The target was a bacterial DUF7710 domain-containing protein: MLVPFREQVLAMHPPDSVWIFVGAKARFPSGVFANVADAEKWIAEHRLTGVLTEYRVGVGAFDQALREGTFEPRDEREKSPEFIGRFSSASQKHYHYEDGARD

The starting binder was this nanobody, numbered sequentially along its chain, as is the target: QVQLVESGGGLVQAGGSLRLSCAASGLSLRTRGLGWFRQAPGKEREFVAAISFQDITNYADSVKGRFTISRDNSKNTQYLQMNSLKPEDTAVYYCAASRGPYGGFRREYGYWGQGTQVTVSS

A model of the two together, with the target as the first chain:
């Protein structure tokens, strides 16, 4: 039975969100996971300290916050490329870990 | 119950030094952006210094080269070392911690201490 190519491509859709781990004192992410459970196994195994944060696939954090109404720029600085490029927000789901355990 | 408690404020002569401490309970500082702010009489609270959980520091122009922010994660405490103090540094100093995943804008500092008075006499 042949499945149309378009339907096969759609059936292999990426997850809506990913979870990104950034270790304490790290400048860059060290892991990307499809779900919290897998990330937590890895964090626990290596007794990691850091933050695990949810990011929607296909949309920047600033734009997602605007879409959800969890952020509203108050001046031109908060619309600048520098601000947008470094944006993160407390409204993003996130968990803190110390020595492999959730805080 | 989250608490941030500042200590180390006081009266000092111009040119002197003070070290402010901010101890946290009910919240681990190890994975949070931390900051110090100050408020002089009749003025709005202003940014002084910040340290991300990645240990990247930023300072207000008026304090660069004189103030140093740091943290001791084993004591769950952050510090502000203030050297070469000037009368214009007189203010109530507040420590703060971010609610966001990495650090935050001033509007997203969600945990605040009660403040400690620093007075610099000429």

All structures and effects on binding described here were computed, not measured.

## Mutant 1

Y102→V/E108→R, applied to the starting nanobody, yielded a looser predicted binder. In CDR3, Y102 had lain against target V22 and S88 and hydrogen-bonded to T53 and Y55, while E108 had touched target S89 and bonded to the backbone of A90. Valine cannot make side-chain hydrogen bonds, and arginine replaces an acceptor with a longer, positive donor. The mutant could not be placed reliably, so its contacts were unknown, and the starting design remained the running best.

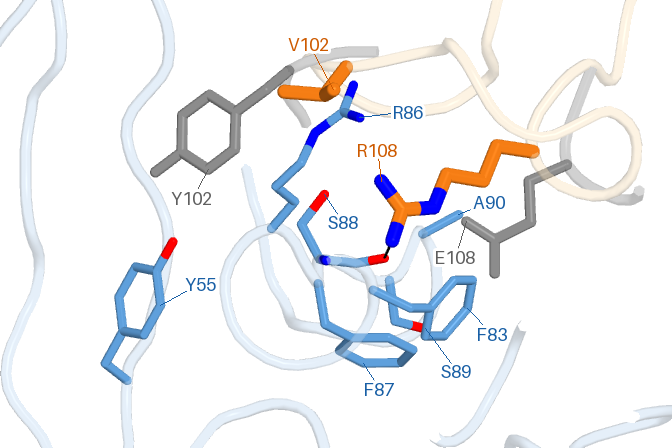
Y102→V/E108→R near target Y55, S88, S89 and A90, with old side chains gray, new ones orange and target residues blue. The close-ups each come from a single predicted structure, whose polar contacts are dashed; only those that persist from model to model count as bonds in the text.

## Mutant 2

With S28→Q/R30→H/E108→Y, predicted binding deteriorated versus the running best. In CDR1, S28 had hydrogen-bonded to target E98, and R30 had rested on T49 and E98 while forming a salt bridge with D99. No trustworthy complex emerged. Both mutants so far had removed binder E108, which suggested that its bond to the target backbone mattered, although neither isolated it.

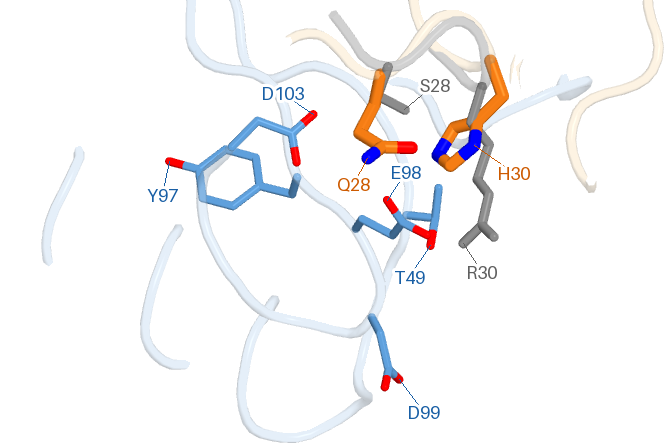
S28→Q/R30→H beside target T49, E98 and D99.

## Mutant 3

After R30→S/P101→N, the predicted affinity was about the same. Binder S30 gave up the salt bridge to target D99 but hydrogen-bonded to E98. In CDR3, P101 had sat against target T53 and H94; asparagine kept the H94 contact and added hydrogen bonds to T53, S88 and Q92. Binder T31 lost its backbone bond to target H96. Gains and losses may have cancelled, and neither substitution was kept.

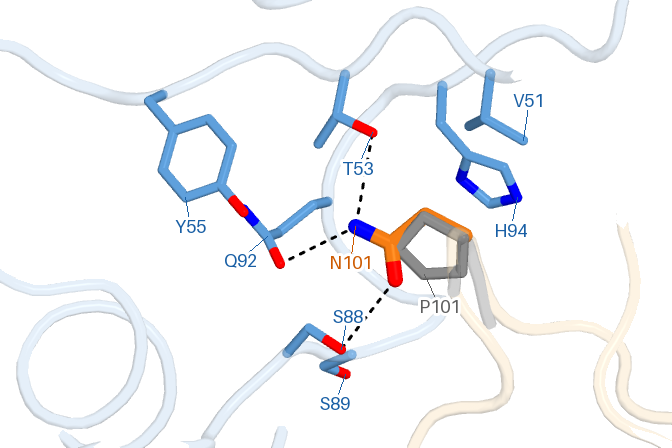
P101→N among target T53, S88, Q92 and H94.

## Mutant 4

Once R99→Y/F105→W was made in CDR3, the modelled interaction was undermined. Binder position 99 still bonded to target H94 through its backbone, which needs no particular side chain. F105 had leaned on target F83, whereas the larger tryptophan found no stable partner. Binder P101 and Y102 also lost their contacts with target T53, so the cost may have come from a shift of the loop.

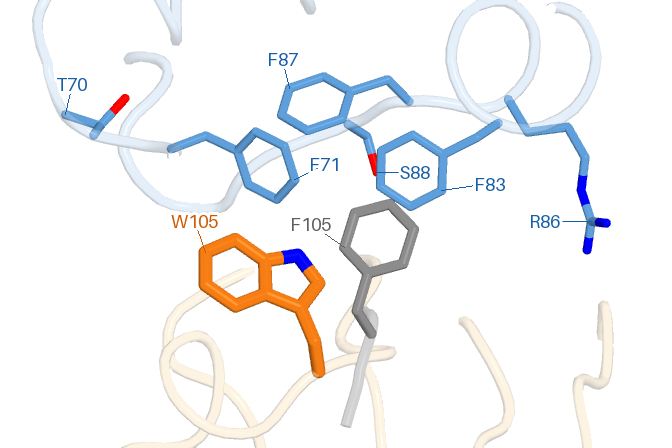
F105→W near target F71, F83 and F87.

## Mutant 5

Q54→N/E108→V yielded a much looser predicted binder. In CDR2, Q54 had lain along target K25 and A26 and hydrogen-bonded to the A26 backbone. Asparagine offers the same amide on a shorter stem and may have fallen short, while valine could not reproduce the bond from binder E108 to target A90. These remained inferences, because the mutant had no dependable placement.

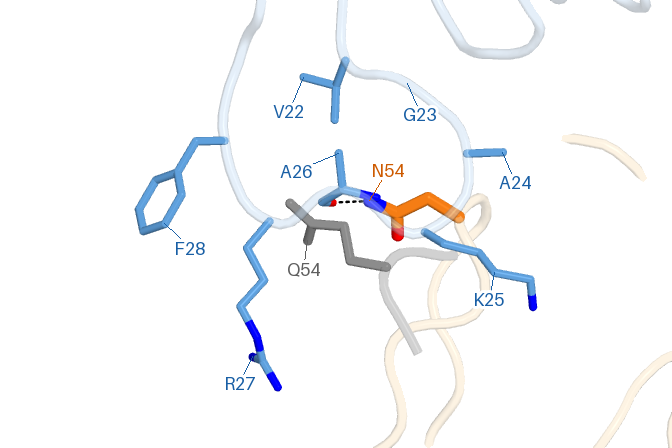
Q54→N beside target K25, A26 and R27.

## Mutant 6

With T31→K/Q54→H, predicted binding deteriorated. In CDR1, T31 had fitted against target G50 and H96, bonding to H96 through both backbone and side chain. Lysine traded those bonds for a salt bridge with target D103, and binder S28 and R30 lost their hold on target E98. Binder H54 still bonded to the A26 backbone and added a backbone bond with K25. The lost bonds thus lay in CDR1, suggesting that a long side chain at 31 displaced that loop.

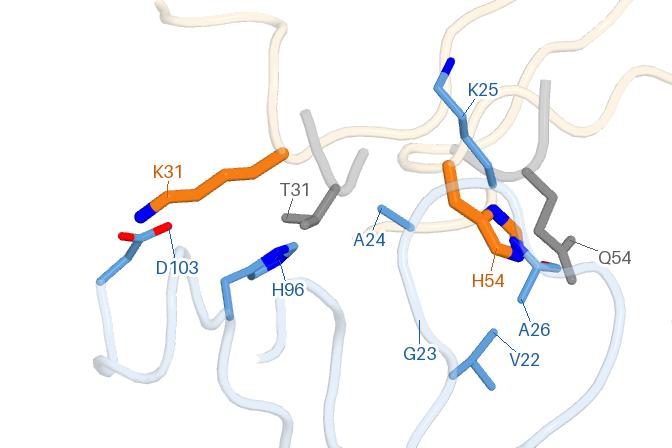
T31→K/Q54→H with target K25, A26, H96 and D103.

## Mutant 7

After Y102→N/F105→E, the predicted affinity was essentially unchanged. Binder N102 only grazed target S88, giving up the tyrosine's bonds to T53 and Y55. Binder E105 stayed against target F83 and formed salt bridges with R77 and R86, though it also approached the like-charged E78. Either the new charge pairs compensated or the tyrosine had contributed little. The starting design was retained.

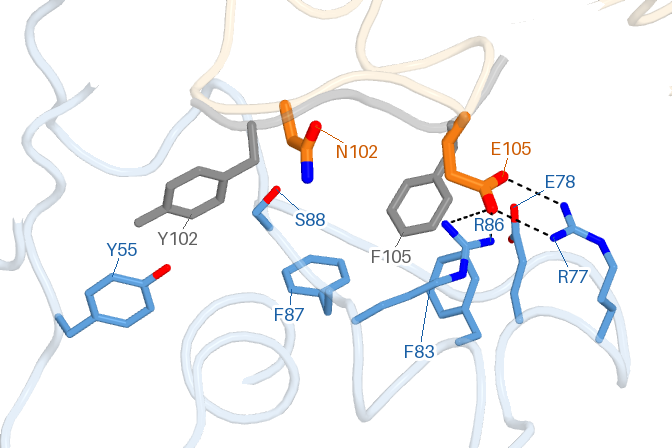
Y102→N/F105→E near target Y55, R77, E78, F83 and R86.

## Mutant 8

Once Q54→W/P101→S was made, the modelled interaction was severely undermined, and no reliable binding position was found. Tryptophan put a bulky ring where the binder's glutamine had bonded to the backbone of target A26. Serine removed the proline ring that had met target T53 and H94, and may have loosened CDR3. The two effects could not be separated.

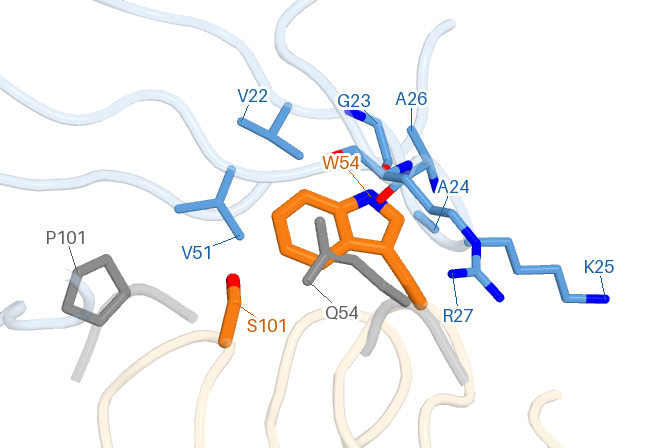
Q54→W/P101→S laid onto the earlier design's pose, near target K25, A26 and V51.

## Mutant 9

R30→N/G100→N yielded a much tighter predicted binder and became the running best. In CDR3, G100 had only brushed the target. Asparagine there hydrogen-bonded to both the side chain and backbone of target S88 and settled against S89 and A90, a natural fit for a small amide on a polar loop. Binder P101 shifted from target T53 toward V51 and H96.

Binder N30 lost the salt bridge to target D99 and made only faint contact with A24, T49 and E98. The new bonds made N100 the likelier source of the gain, but it was not tested alone.

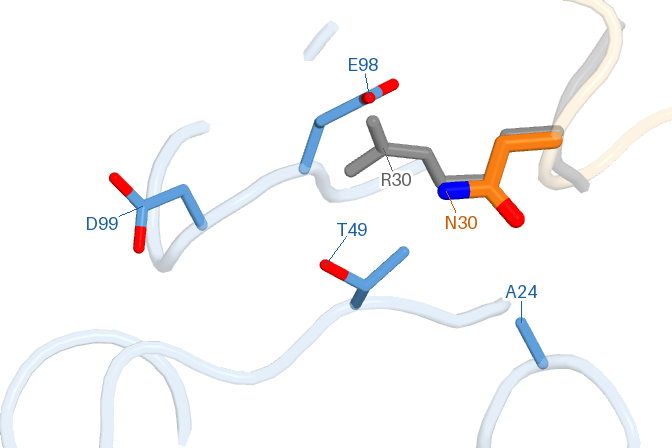
R30→N near target A24, T49, E98 and D99.

## Mutant 10

With R32→Y/R107→Q, predicted binding deteriorated sharply versus the new running best. In CDR1, R32 had lain against target H96 and formed a salt bridge with D103; tyrosine kept only the H96 contact. In CDR3, R107 had just skimmed target T70 and F71 in this complex, and glutamine made no lasting contact. The lost salt bridge was the clearest change, though both substitutions removed positive charge facing a target with acidic patches.

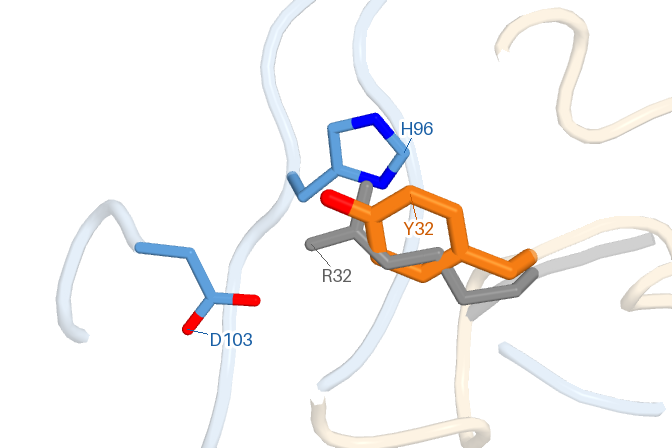
R32→Y beside target H96 and D103.

## Mutant 11

After S52→N/F105→G/G110→A, the predicted affinity was higher, and all three substitutions were carried forward. Binder positions 52 in CDR2 and 110 in CDR3 had no steady target contact before or after. Glycine at 105 gave up the phenylalanine's packing against target F71, F83 and F87. The contacts did not explain the gain, but they showed that this aromatic patch could be left uncovered.

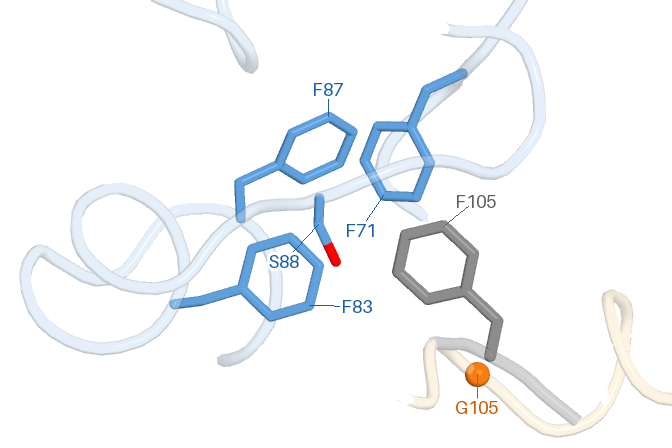
F105→G next to target F71, F83 and F87.

## Mutant 12

Once Q54→R/N100→G was made, the modelled interaction was badly undermined, leaving no credible complex. Returning binder position 100 to glycine removed the amide that had bonded to target S88. Q54 had been touching target V22 and A26 and bonding to the A26 backbone, and arginine would bring a positive charge close to target K25 and R27. Either change could have accounted for the drop.

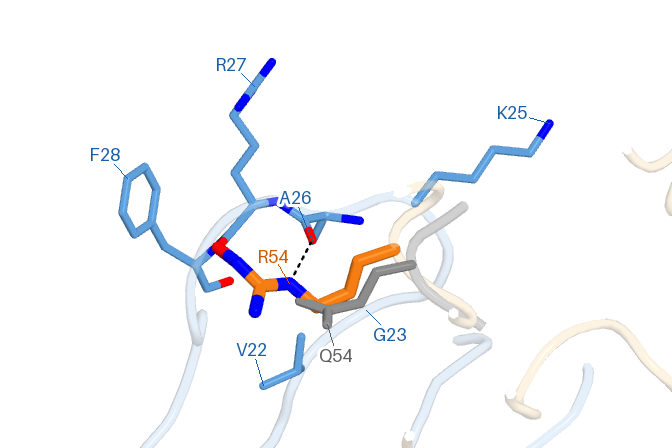
Q54→R near target V22, K25, A26 and R27.

## Mutant 13

T31→L/Q54→L yielded a far looser predicted binder. Binder L31 touched target T49, G50 and H96 and kept its backbone bond to H96, but had no hydroxyl for the side-chain bond. Binder L54 lay against target K25 and A26 without bonding to the backbone. Binder S28 also lost its bond to target E98, and R32 its contact with H96. Hydrophobic contact was apparently a poor replacement for these polar interactions.

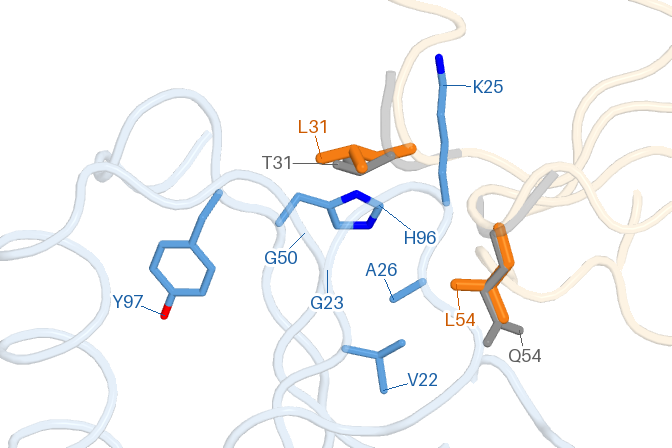
T31→L/Q54→L with target K25, A26, G50 and H96.

## Mutant 14

With S28→R/G104→L, predicted binding improved, and this mutant became the running best. At binder position 28, the hydrogen bond to target E98 became a salt bridge, and the long arginine also reached D103. Position 104 in CDR3 stayed clear of the target, although binder R107 gained contact with target F71 and a bond to the E72 backbone. Charge pairing at the acidic patch was a plausible cause, but leucine may also have helped by shaping CDR3.

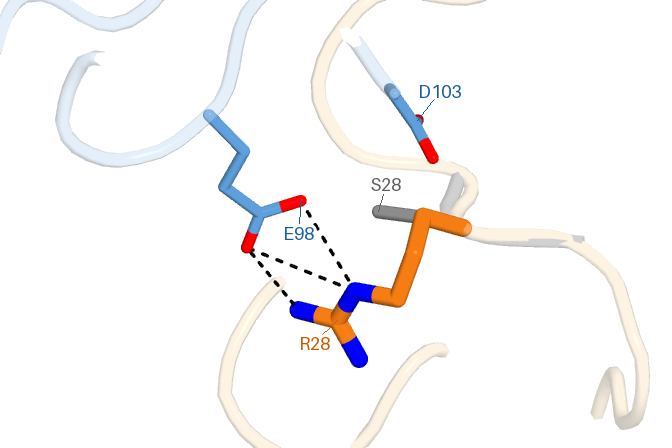
S28→R beside target E98 and D103.

## Mutant 15

After N100→L/P101→H, the predicted affinity was much lower. Leucine is close to asparagine in size but could not supply its hydrogen bonds to target S88. Histidine put a larger ring where binder P101 had nestled among target V51, H94 and H96. With no reliable pose, lost bonding and crowding both remained possible explanations.

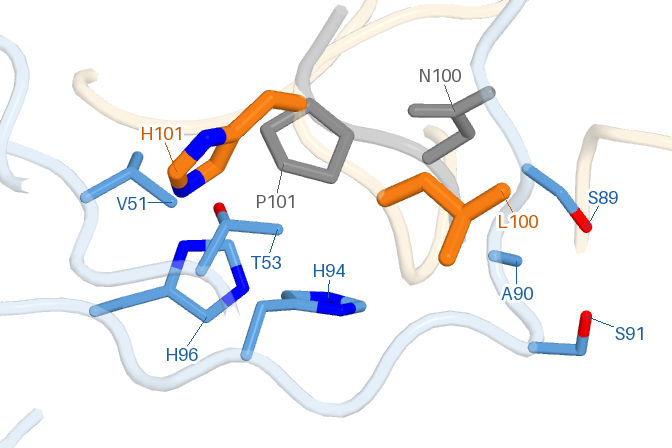
N100→L/P101→H laid onto the earlier design's pose, near target V51, S89, A90, H94 and H96.

## Mutant 16

Once R28→Y/R99→E/R107→S was made, the modelled interaction was strongly undermined. Binder Y28 still touched target D103 but lost the salt bridge to E98, while E99 kept the backbone bond to target H94. Binder R107 had lain against target F71 and the like-charged R74, bonded to the E72 backbone and paired with E78; serine reached none of them. Losing salt bridges at both ends of the interface probably contributed, as may the added negative charge.

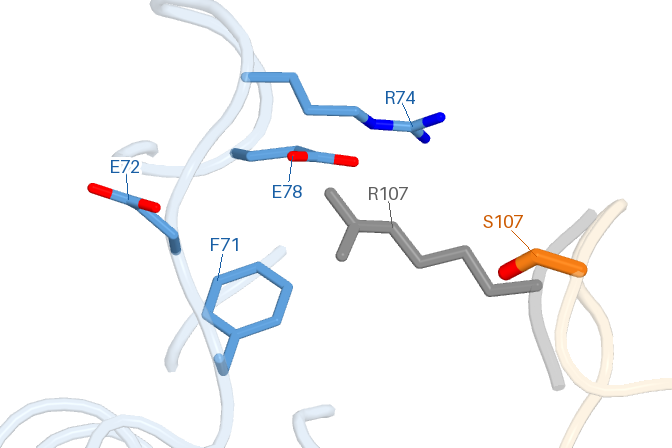
R107→S near target F71, E72, R74 and E78.

## Mutant 17

P101→Y/E108→F yielded a much looser predicted binder whose position on the target was uncertain. Tyrosine was probably too large for the proline's place among target V51, H94 and H96. Phenylalanine could not replace the bond from binder E108 to the backbone of target A90. Both positions had now fared poorly with different aromatic residues, always alongside other changes.

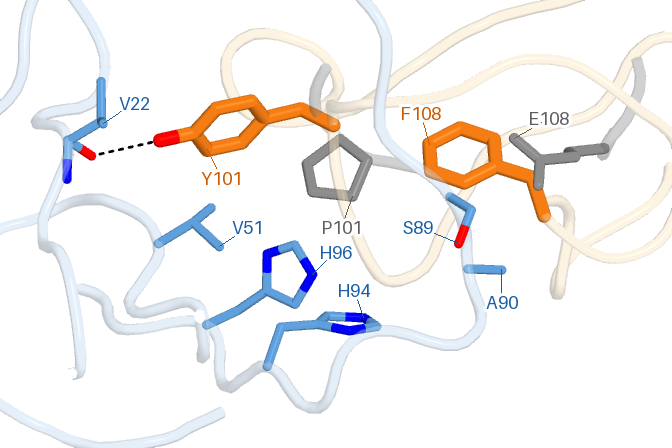
P101→Y/E108→F near target V51, S89, A90, H94 and H96.

## Mutant 18

With R28→K/P101→S, predicted binding deteriorated steeply, and no dependable complex formed. Lysine kept the positive charge facing target E98, though without arginine's reach and flat bonding group. Serine at binder position 101 had also featured in mutant 8, making it the stronger suspect. It may have lacked both proline's fit against target V51, H94 and H96 and the polar reach of the asparagine tolerated in mutant 3.

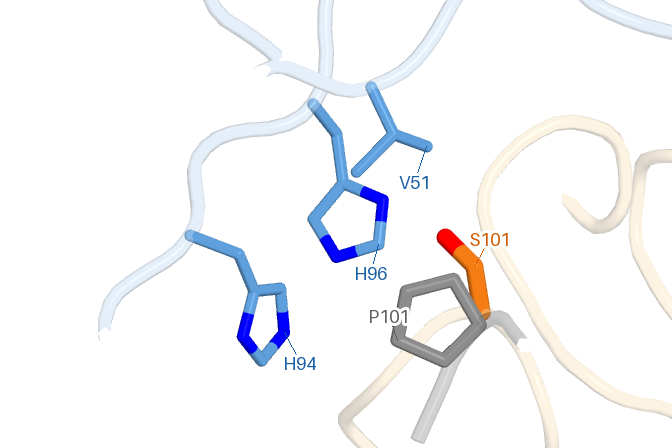
P101→S laid onto the earlier design's pose, beside target V51, H94 and H96.

## The final design and what the target wants

The best design overall was mutant 14, which carried S28→R/R30→N/S52→N/G100→N/G104→L/F105→G/G110→A. It was predicted to bind far better than the start, with a confidently modelled interface.

Its sequence was: QVQLVESGGGLVQAGGSLRLSCAASGLRLNTRGLGWFRQAPGKEREFVAAINFQDITNYADSVKGRFTISRDNSKNTQYLQMNSLKPEDTAVYYCAASRNPYGLGRREYAYWGQGTQVTVSS

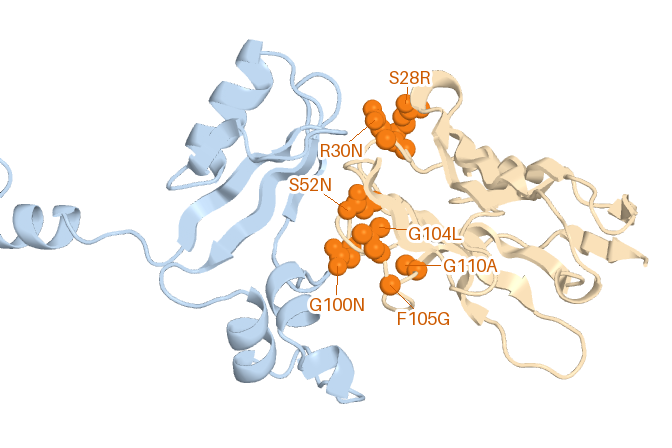
The final complex, with the target pale blue, the binder pale orange and side chains that differ from the start shown as orange spheres.

The predictions favored polar side chains that bond to the target's loops and strand edges. In CDR3, that meant asparagine at 100 for target S88 and glutamate at 108 for the A90 backbone, with a compact proline at 101 against V51, H94 and H96. In CDR2, it meant glutamine at 54 for the backbone of target A26 and R27. Its neighbor F53, never varied, lay against target V22, G23, A24 and V51. In CDR1, a small hydroxyl-bearing threonine at 31 suited target G50 and H96.

Around that core, the predictions favored arginines facing the target's acidic residues: binder R28 for E98, R32 for D103 and R107 for E78. Binder positions 30, 102 and 105 were more forgiving, and neither the salt bridge to target D99 nor an aromatic partner for target F83 was required.

They disfavored longer or hydrophobic residues at binder position 31, aromatic residues or serine at 101, removal of those arginines, and every replacement tried for Q54, N100 or E108. Because substitutions always came in groups, these preferences were inferred from combinations, and those that recurred across mutants deserve the most weight.